# Minibinder design against a Sel1 repeat family protein

The target was a Sel1 repeat family protein from a Rhodospirillaceae bacterium.

Target sequence: MRLYNQLRFTLIAGLIFTNPAQADYADGARAYDGGDYATAFTEWHRLAKEGDPAAQVSIASLYRGGIGRRVDLVQAAYWYSRAAEQGDAVAQMNLGEMYQHGWGVKRDNIEAFVWYDRAARRGKDWAAGQRDRLAKMMTGTALAAARKRLRKNP

Starting binder sequence: MELEELEKELAKILYFKFQSKVDFLVRRSPGNPEKVKKYERKLEEFSDHYDKGDLDKLIEMYRELDE

Backbone model:
């Protein structure tokens, strides 16, 4: 009885009050879990174009890993940038790494530091570690420029 | 192409695939912060071995992540 009532509630809520963007994201995730990467890409790409930061990260990760398609670091950086601008900490962390290494973007340690710091402030301890390692290799001038930018636009 | 250059390219490919796999594994662990931190530490360790050019360790860690 408990399982049947919960299933009925889920189905009714899905038909009447479901957020369409959240439902469509789950469709992509189910396709990914089943190994249907073409369907996952199609579902997430549409949502990513509509501005969904979780879908944008997922599309970027498919491009970066070459999952269901060829590796495309330029596209990965584009979609990580879209999600990072919206405050997605995973995207910020990944974008920082792409700038640190010049993957899909021109290498830029100031950009890398800035994006790692934003992710670190959102609880990404790994990004804080990467930021600190990067800071040890930056000139004092580059580090000051990065910190000035973060004071203006954290 | 020299062997060193081929090994660098393989290491880069492994890094992209490892990162992508970790991203999706973390997204499947929303209620388990200990598991999330574990994957993030694995990514940090992987990155260190990538910087050192330790291809054998990268291959080992990638295979272990699939298990």
């Amino acid at each position: 009885m408990r399982l049947y009532n919960q299933l009925r509630f889920t189905l009714i809520a899905g038909l009447i009050f479901t957020n369409p963007a959240q439902a469509d994201y789950a469709d992509g995730a189910r396709a990914y879990d089943g190994g249907d990467y073409a369907t996952a890409f199609t579902e997430w790409h549409r949502l990513a174009k509509e501005g969904d930061p979780a879908a944008q990260v997922s599309i970027a990760s498919l491009y970066r890993g070459g999952i269901g398609r060829r590796v495309d670091l330029v596209q990965a950086a584009y979609w990580y940038s879209r999600a990072a601008e919206q405050g997605d900490a995973v995207a910020q962390m990944n974008l920082g790494e792409m700038y640190q290494h010049g993957w899909g973007v021109k290498r830029d340690n100031i950009e890398a530091f800035v994006w790692y710091d934003r992710a670190a402030r959102r609880g990404k301890d790994w990004a804080a570690g990467q930021r600190d390692r990067l800071a040890k290799m930056m000139t004092g001038t580059a580090l000051a420029a990065a910190r000035k930018r973060l004071r203006k636009n954290p | 192409m020299e062997l060193e250059e081929l090994e660098k390219e393989l290491a880069k490919i492994l890094y992209f695939k490892f990162q992508s796999k970790v991203d999706f594994l973390v997204r499947r662990s929303p209620g388990n912060p200990e598991k999330v931190k574990k994957y993030e530490r694995k990514l940090e360790e992987f990155s260190d071995h990538y910087d050192k050019g330790d291809l054998d360790k990268l291959i080992e860690m990638y295979r272990e992540l699939d298990e």

All structures and binding outcomes described here were predicted by computation, and none was measured experimentally.

Trial 1. Phe16Tyr was computed to be unfavorable relative to the starting binder, the first template (the best design so far). Binder Phe16 had packed against target Arg64, Leu73 and Trp103. The variant could not be placed reliably, so a poor fit of the added hydroxyl at this largely nonpolar contact was only an inference.

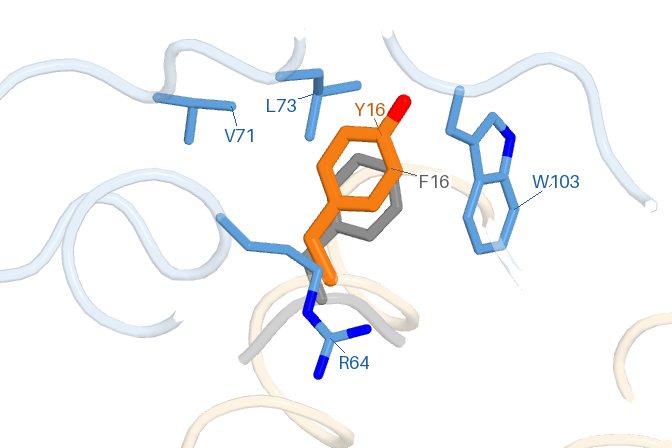
Phe16Tyr, with the old side chain in gray, the new one in orange, and target Arg64, Val71, Leu73 and Trp103 in blue. In every panel, a dashed line is a polar contact in that particular model; the text follows the consensus of the predictions, so the two can differ.

Trial 2. Lys12Ile was expected to reduce affinity. The lysine had only grazed target Trp103, and the variant's binding position was uncertain, so the contacts did not explain the loss.

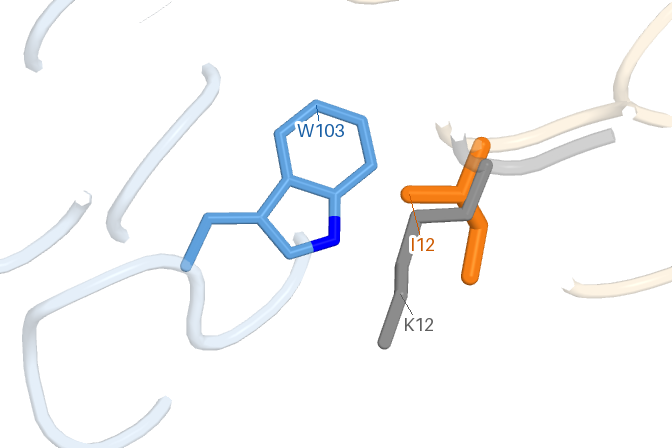
Lys12Ile beside target Trp103.

Trial 3. Tyr15Phe/Lys17Leu was computed to be strongly unfavorable. Binder Tyr15 had hydrogen-bonded to target Glu97 and rested against it and Trp103, while binder Lys17 bonded to the backbone of target Gly65. No dependable model of the complex emerged. Neither new side chain could make those bonds, a plausible cause, but their effects were not separated.

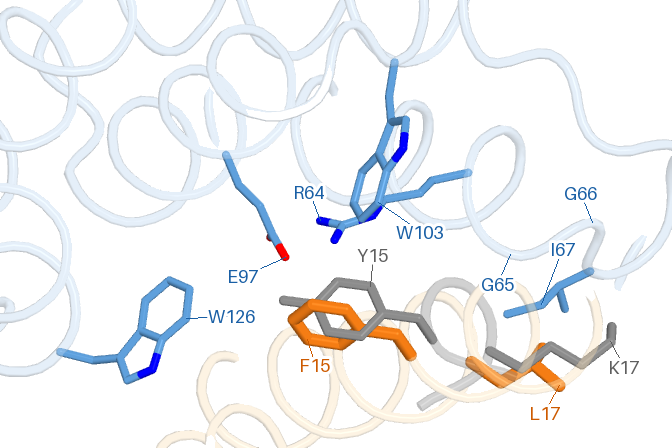
Tyr15Phe/Lys17Leu with target residues including Gly65, Glu97 and Trp103.

Trial 4. Leu43Phe was expected to enhance affinity and entered the template. Both side chains, on the binder's second helix, lay against target Trp126, and an aromatic ring may have matched the indole better. The gain came despite a lost salt bridge between binder Asp48 and target Arg133.

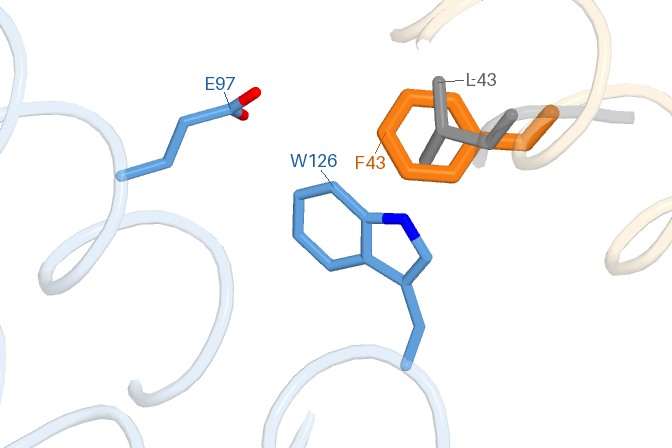
Leu43Phe with target Glu97 and Trp126.

Trial 5. Phe24Tyr was computed to be highly favorable and was carried forward. On the binder's first helix, the ring retained its contacts with target Tyr32, Asp33 and Trp44 and added Ala29. The tyrosine also hydrogen-bonded to Asp33 and the Ala29 backbone, suggesting that its hydroxyl found polar partners at the rim of an aromatic pocket.

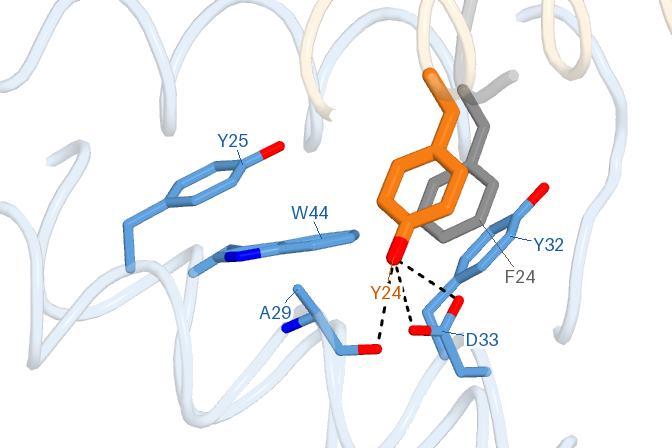
Phe24Tyr among target Tyr25, Ala29, Tyr32, Asp33 and Trp44.

Trial 6. Together, Ser20Gln/Tyr50Glu were expected to reduce affinity sharply. Binder position 20 traded a hydrogen bond to the target's Ser61 backbone for one to Tyr32, and position 50 lost a marginal contact with target Trp103. Binder Lys12 and Lys17 also lost their packing on target Trp103 and Gly65. The longer glutamine may have displaced the helix, though neither change was tested alone.

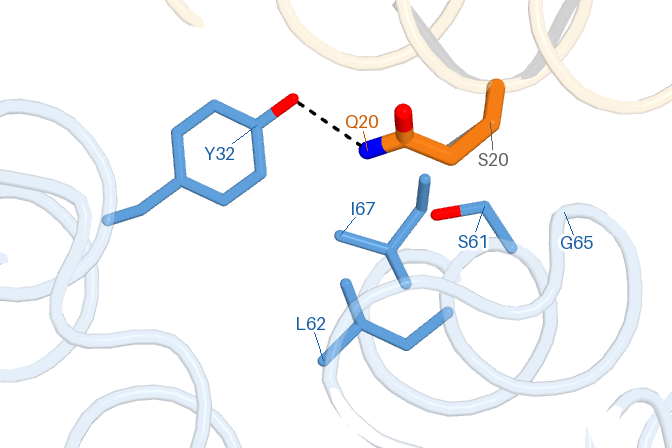
Ser20Gln with target Tyr32, Ser61, Leu62, Gly65 and Ile67.

Trial 7. Asp51Ser was computed to be neutral, and the template stayed unchanged. Serine gave up a salt bridge to target Arg133 and made no lasting contact, implying that this charge pair contributed little.

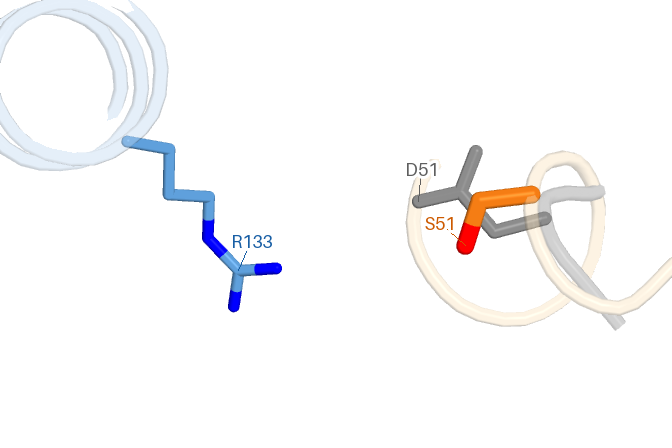
Asp51Ser near target Arg133.

Trial 8. Arg27Ala left expected affinity about the same and was not kept. Arginine had packed against target Tyr25 and Ala54 and paired with Asp88, whereas alanine merely brushed Tyr25 and Ser58. Binder Tyr24 and Arg28 lost some packing too. A new hydrogen bond from binder Asp23 to target Tyr80 may have compensated.

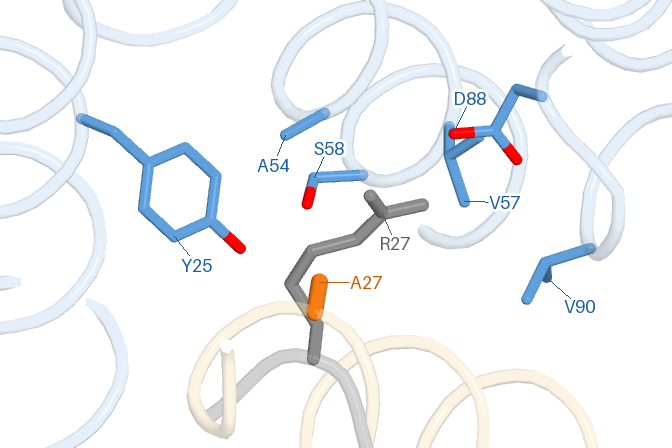
Arg27Ala with target residues including Tyr25, Ala54, Ser58 and Asp88.

Trial 9. The change Ser47Glu was computed to be very unfavorable. Glutamate lay against target Trp126, as serine had, and even added a hydrogen bond to it, so the contacts offered no explanation. Accommodating a larger, charged group beside the indole may have been costly.

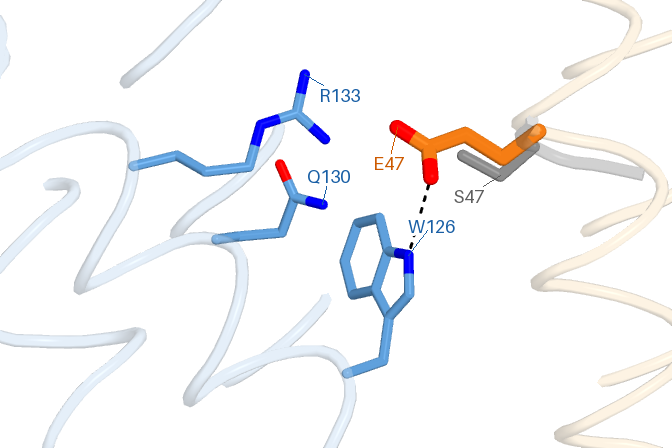
Ser47Glu with target Trp126, Gln130 and Arg133.

Trial 10. Introducing Lys17Glu was expected to reduce affinity. Lysine had packed against Gly65 in a target loop and hydrogen-bonded to its backbone, but glutamate hardly reached it. The likely reason was that a carboxylate could not donate a hydrogen bond to a backbone carbonyl.

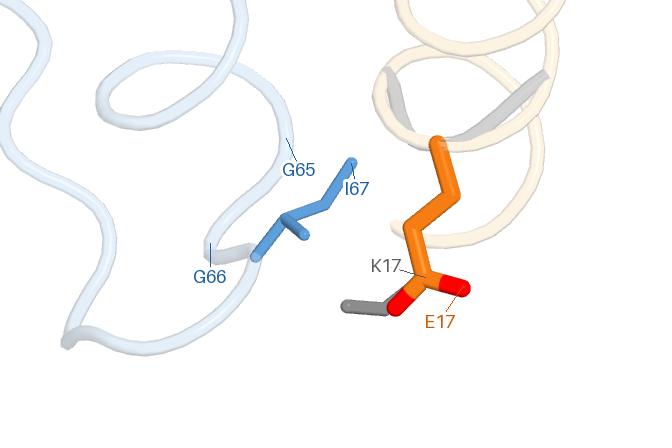
Lys17Glu beside target Gly65, Gly66 and Ile67.

Trial 11. Gln19Asn/Glu44Ala was computed to be favorable, and both changes joined the template. Binder Gln19 had hydrogen-bonded to target Arg64, Asn94 and Glu97, while Asn19 bonded only to Arg64, through its own backbone. Binder Ala44 kept little of glutamate's contact with target Trp126. However, binder Ser20 gained hydrogen bonds to target Arg64 and the Gly65 backbone, and binder Asp23 formed a salt bridge with Arg64. Shorter side chains may have let these residues engage, but neither change could be credited alone.

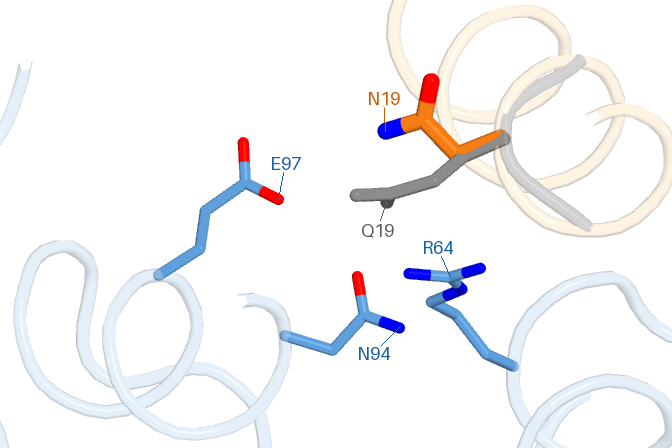
Gln19Asn with target Arg64, Asn94 and Glu97.

Trial 12. Tyr24Ser was expected to reduce affinity greatly. Serine touched only target Tyr32, losing the hydrogen bonds to Ala29 and Asp33 and the packing against them and Trp44. It was probably too short to fill the pocket or reach its polar rim.

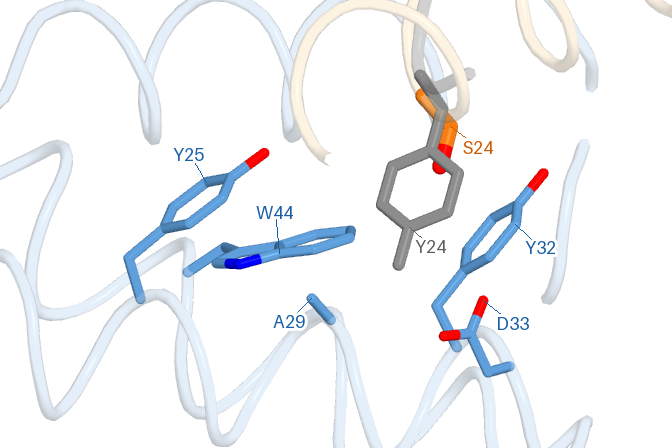
Tyr24Ser among target Tyr25, Ala29, Tyr32, Asp33 and Trp44.

Trial 13. The pair Tyr15Arg/Arg27Tyr was computed to be unfavorable. Binder Arg15 formed a salt bridge with target Glu97 and stayed against Trp103, but lacked tyrosine's packing on Glu97. Binder Tyr27 replaced the salt bridge to target Asp88 with a hydrogen bond and added contacts with Tyr25 and Val90. Since position 27 had tolerated alanine, losing the ring at 15 was a possible cause, though it was not isolated.

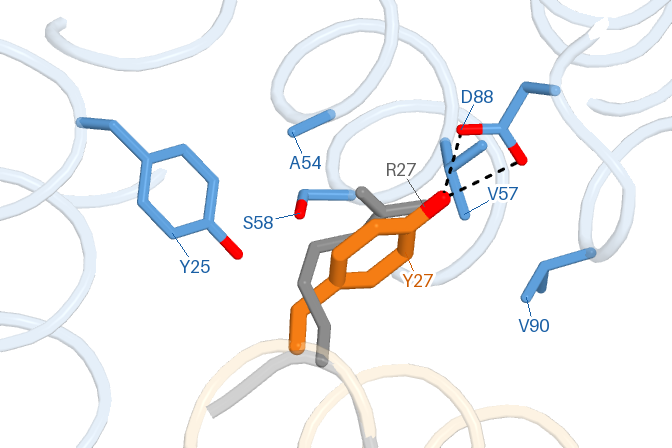
Arg27Tyr with target residues including Tyr25, Ala54, Val57, Asp88 and Val90.

Trial 14. With Met61Leu, expected affinity was essentially unchanged, and the template kept methionine. Neither residue, on the binder's third helix, made steady contact with the target. Hydrogen bonds shifted at binder Asn19 and Ser20 without evident cost, hinting that this network had alternative arrangements.

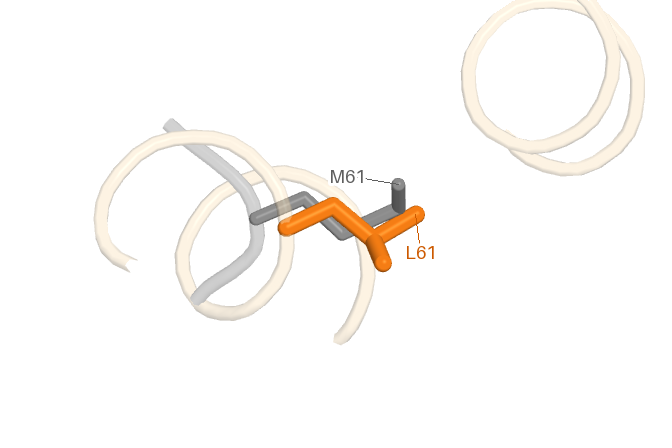
Met61Leu, with no target residue near enough to be drawn.

Trial 15. Phe16Gly was expected to reduce affinity. Packing against target Arg64, Leu73 and Trp103 gave way to faint contact with Arg64 and Gly65, and nearby hydrogen bonds rearranged. Loss of the nonpolar ring probably mattered, and glycine may also have loosened the helix.

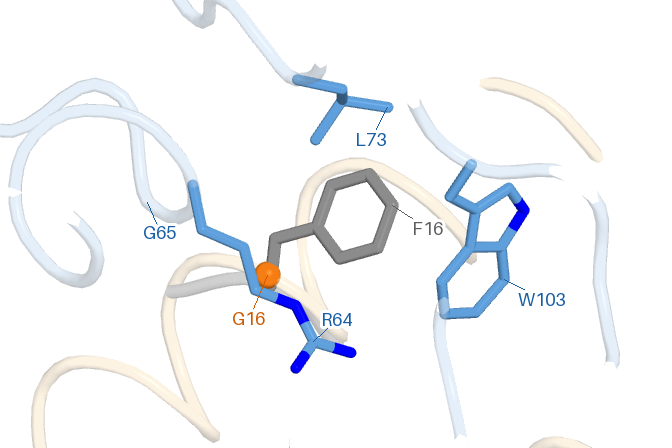
Phe16Gly with target Arg64, Gly65, Leu73 and Trp103.

Trial 16. Lys12Gln was computed to be neutral and was not adopted. In this template lysine rested on target Trp103, which glutamine only skimmed, and the bonds at binder Asn19 and Ser20 shifted again. The lysine's charge and packing thus appeared dispensable.

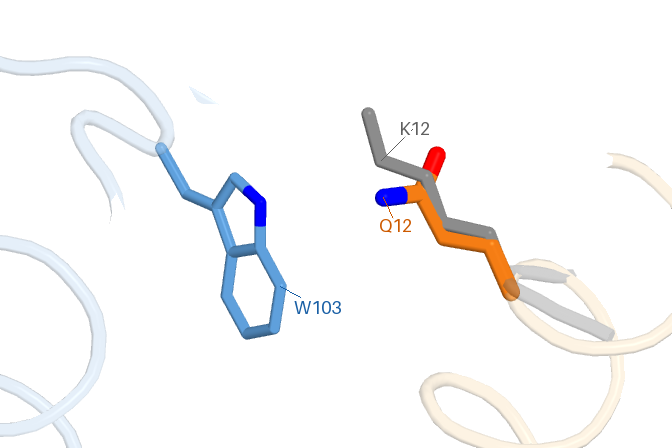
Lys12Gln beside target Trp103.

The best design overall came from trial 11 and carried Gln19Asn/Phe24Tyr/Leu43Phe/Glu44Ala. These changes were expected to enhance affinity greatly over the starting binder, and the interface was modelled with confidence.

Final binder sequence: MELEELEKELAKILYFKFNSKVDYLVRRSPGNPEKVKKYERKFAEFSDHYDKGDLDKLIEMYRELDE

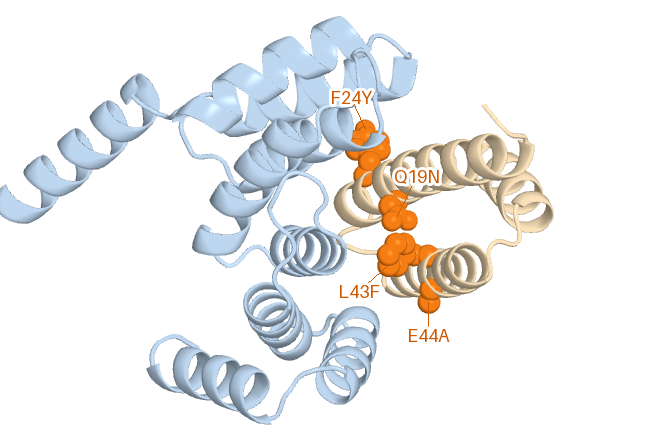
The final complex, with the target in pale blue, the binder in pale orange and the side chains that differ from the start as orange spheres.

The predictions favored an interface built on aromatic binder residues. The clearest preference was for Tyr24, with its ring against target Tyr32 and Trp44 and its hydrogen bonds to Ala29 and Asp33. Phenylalanine was preferred over leucine at binder position 43, against target Trp126, and over tyrosine or glycine at 16, against target Arg64, Leu73 and Trp103. Binder Lys17 suited the target's Gly65 loop as a hydrogen-bond donor, and the small Ser47 suited target Trp126. Support for binder Tyr15, Ser20 and the shorter residues at 19 and 44 came only from paired changes.

The predictions argued against shrinking binder positions 16 or 24, placing glutamate at 17 or 47, or placing isoleucine at 12. The salt bridges to target Asp88 and Arg133 could each be given up at little computed cost.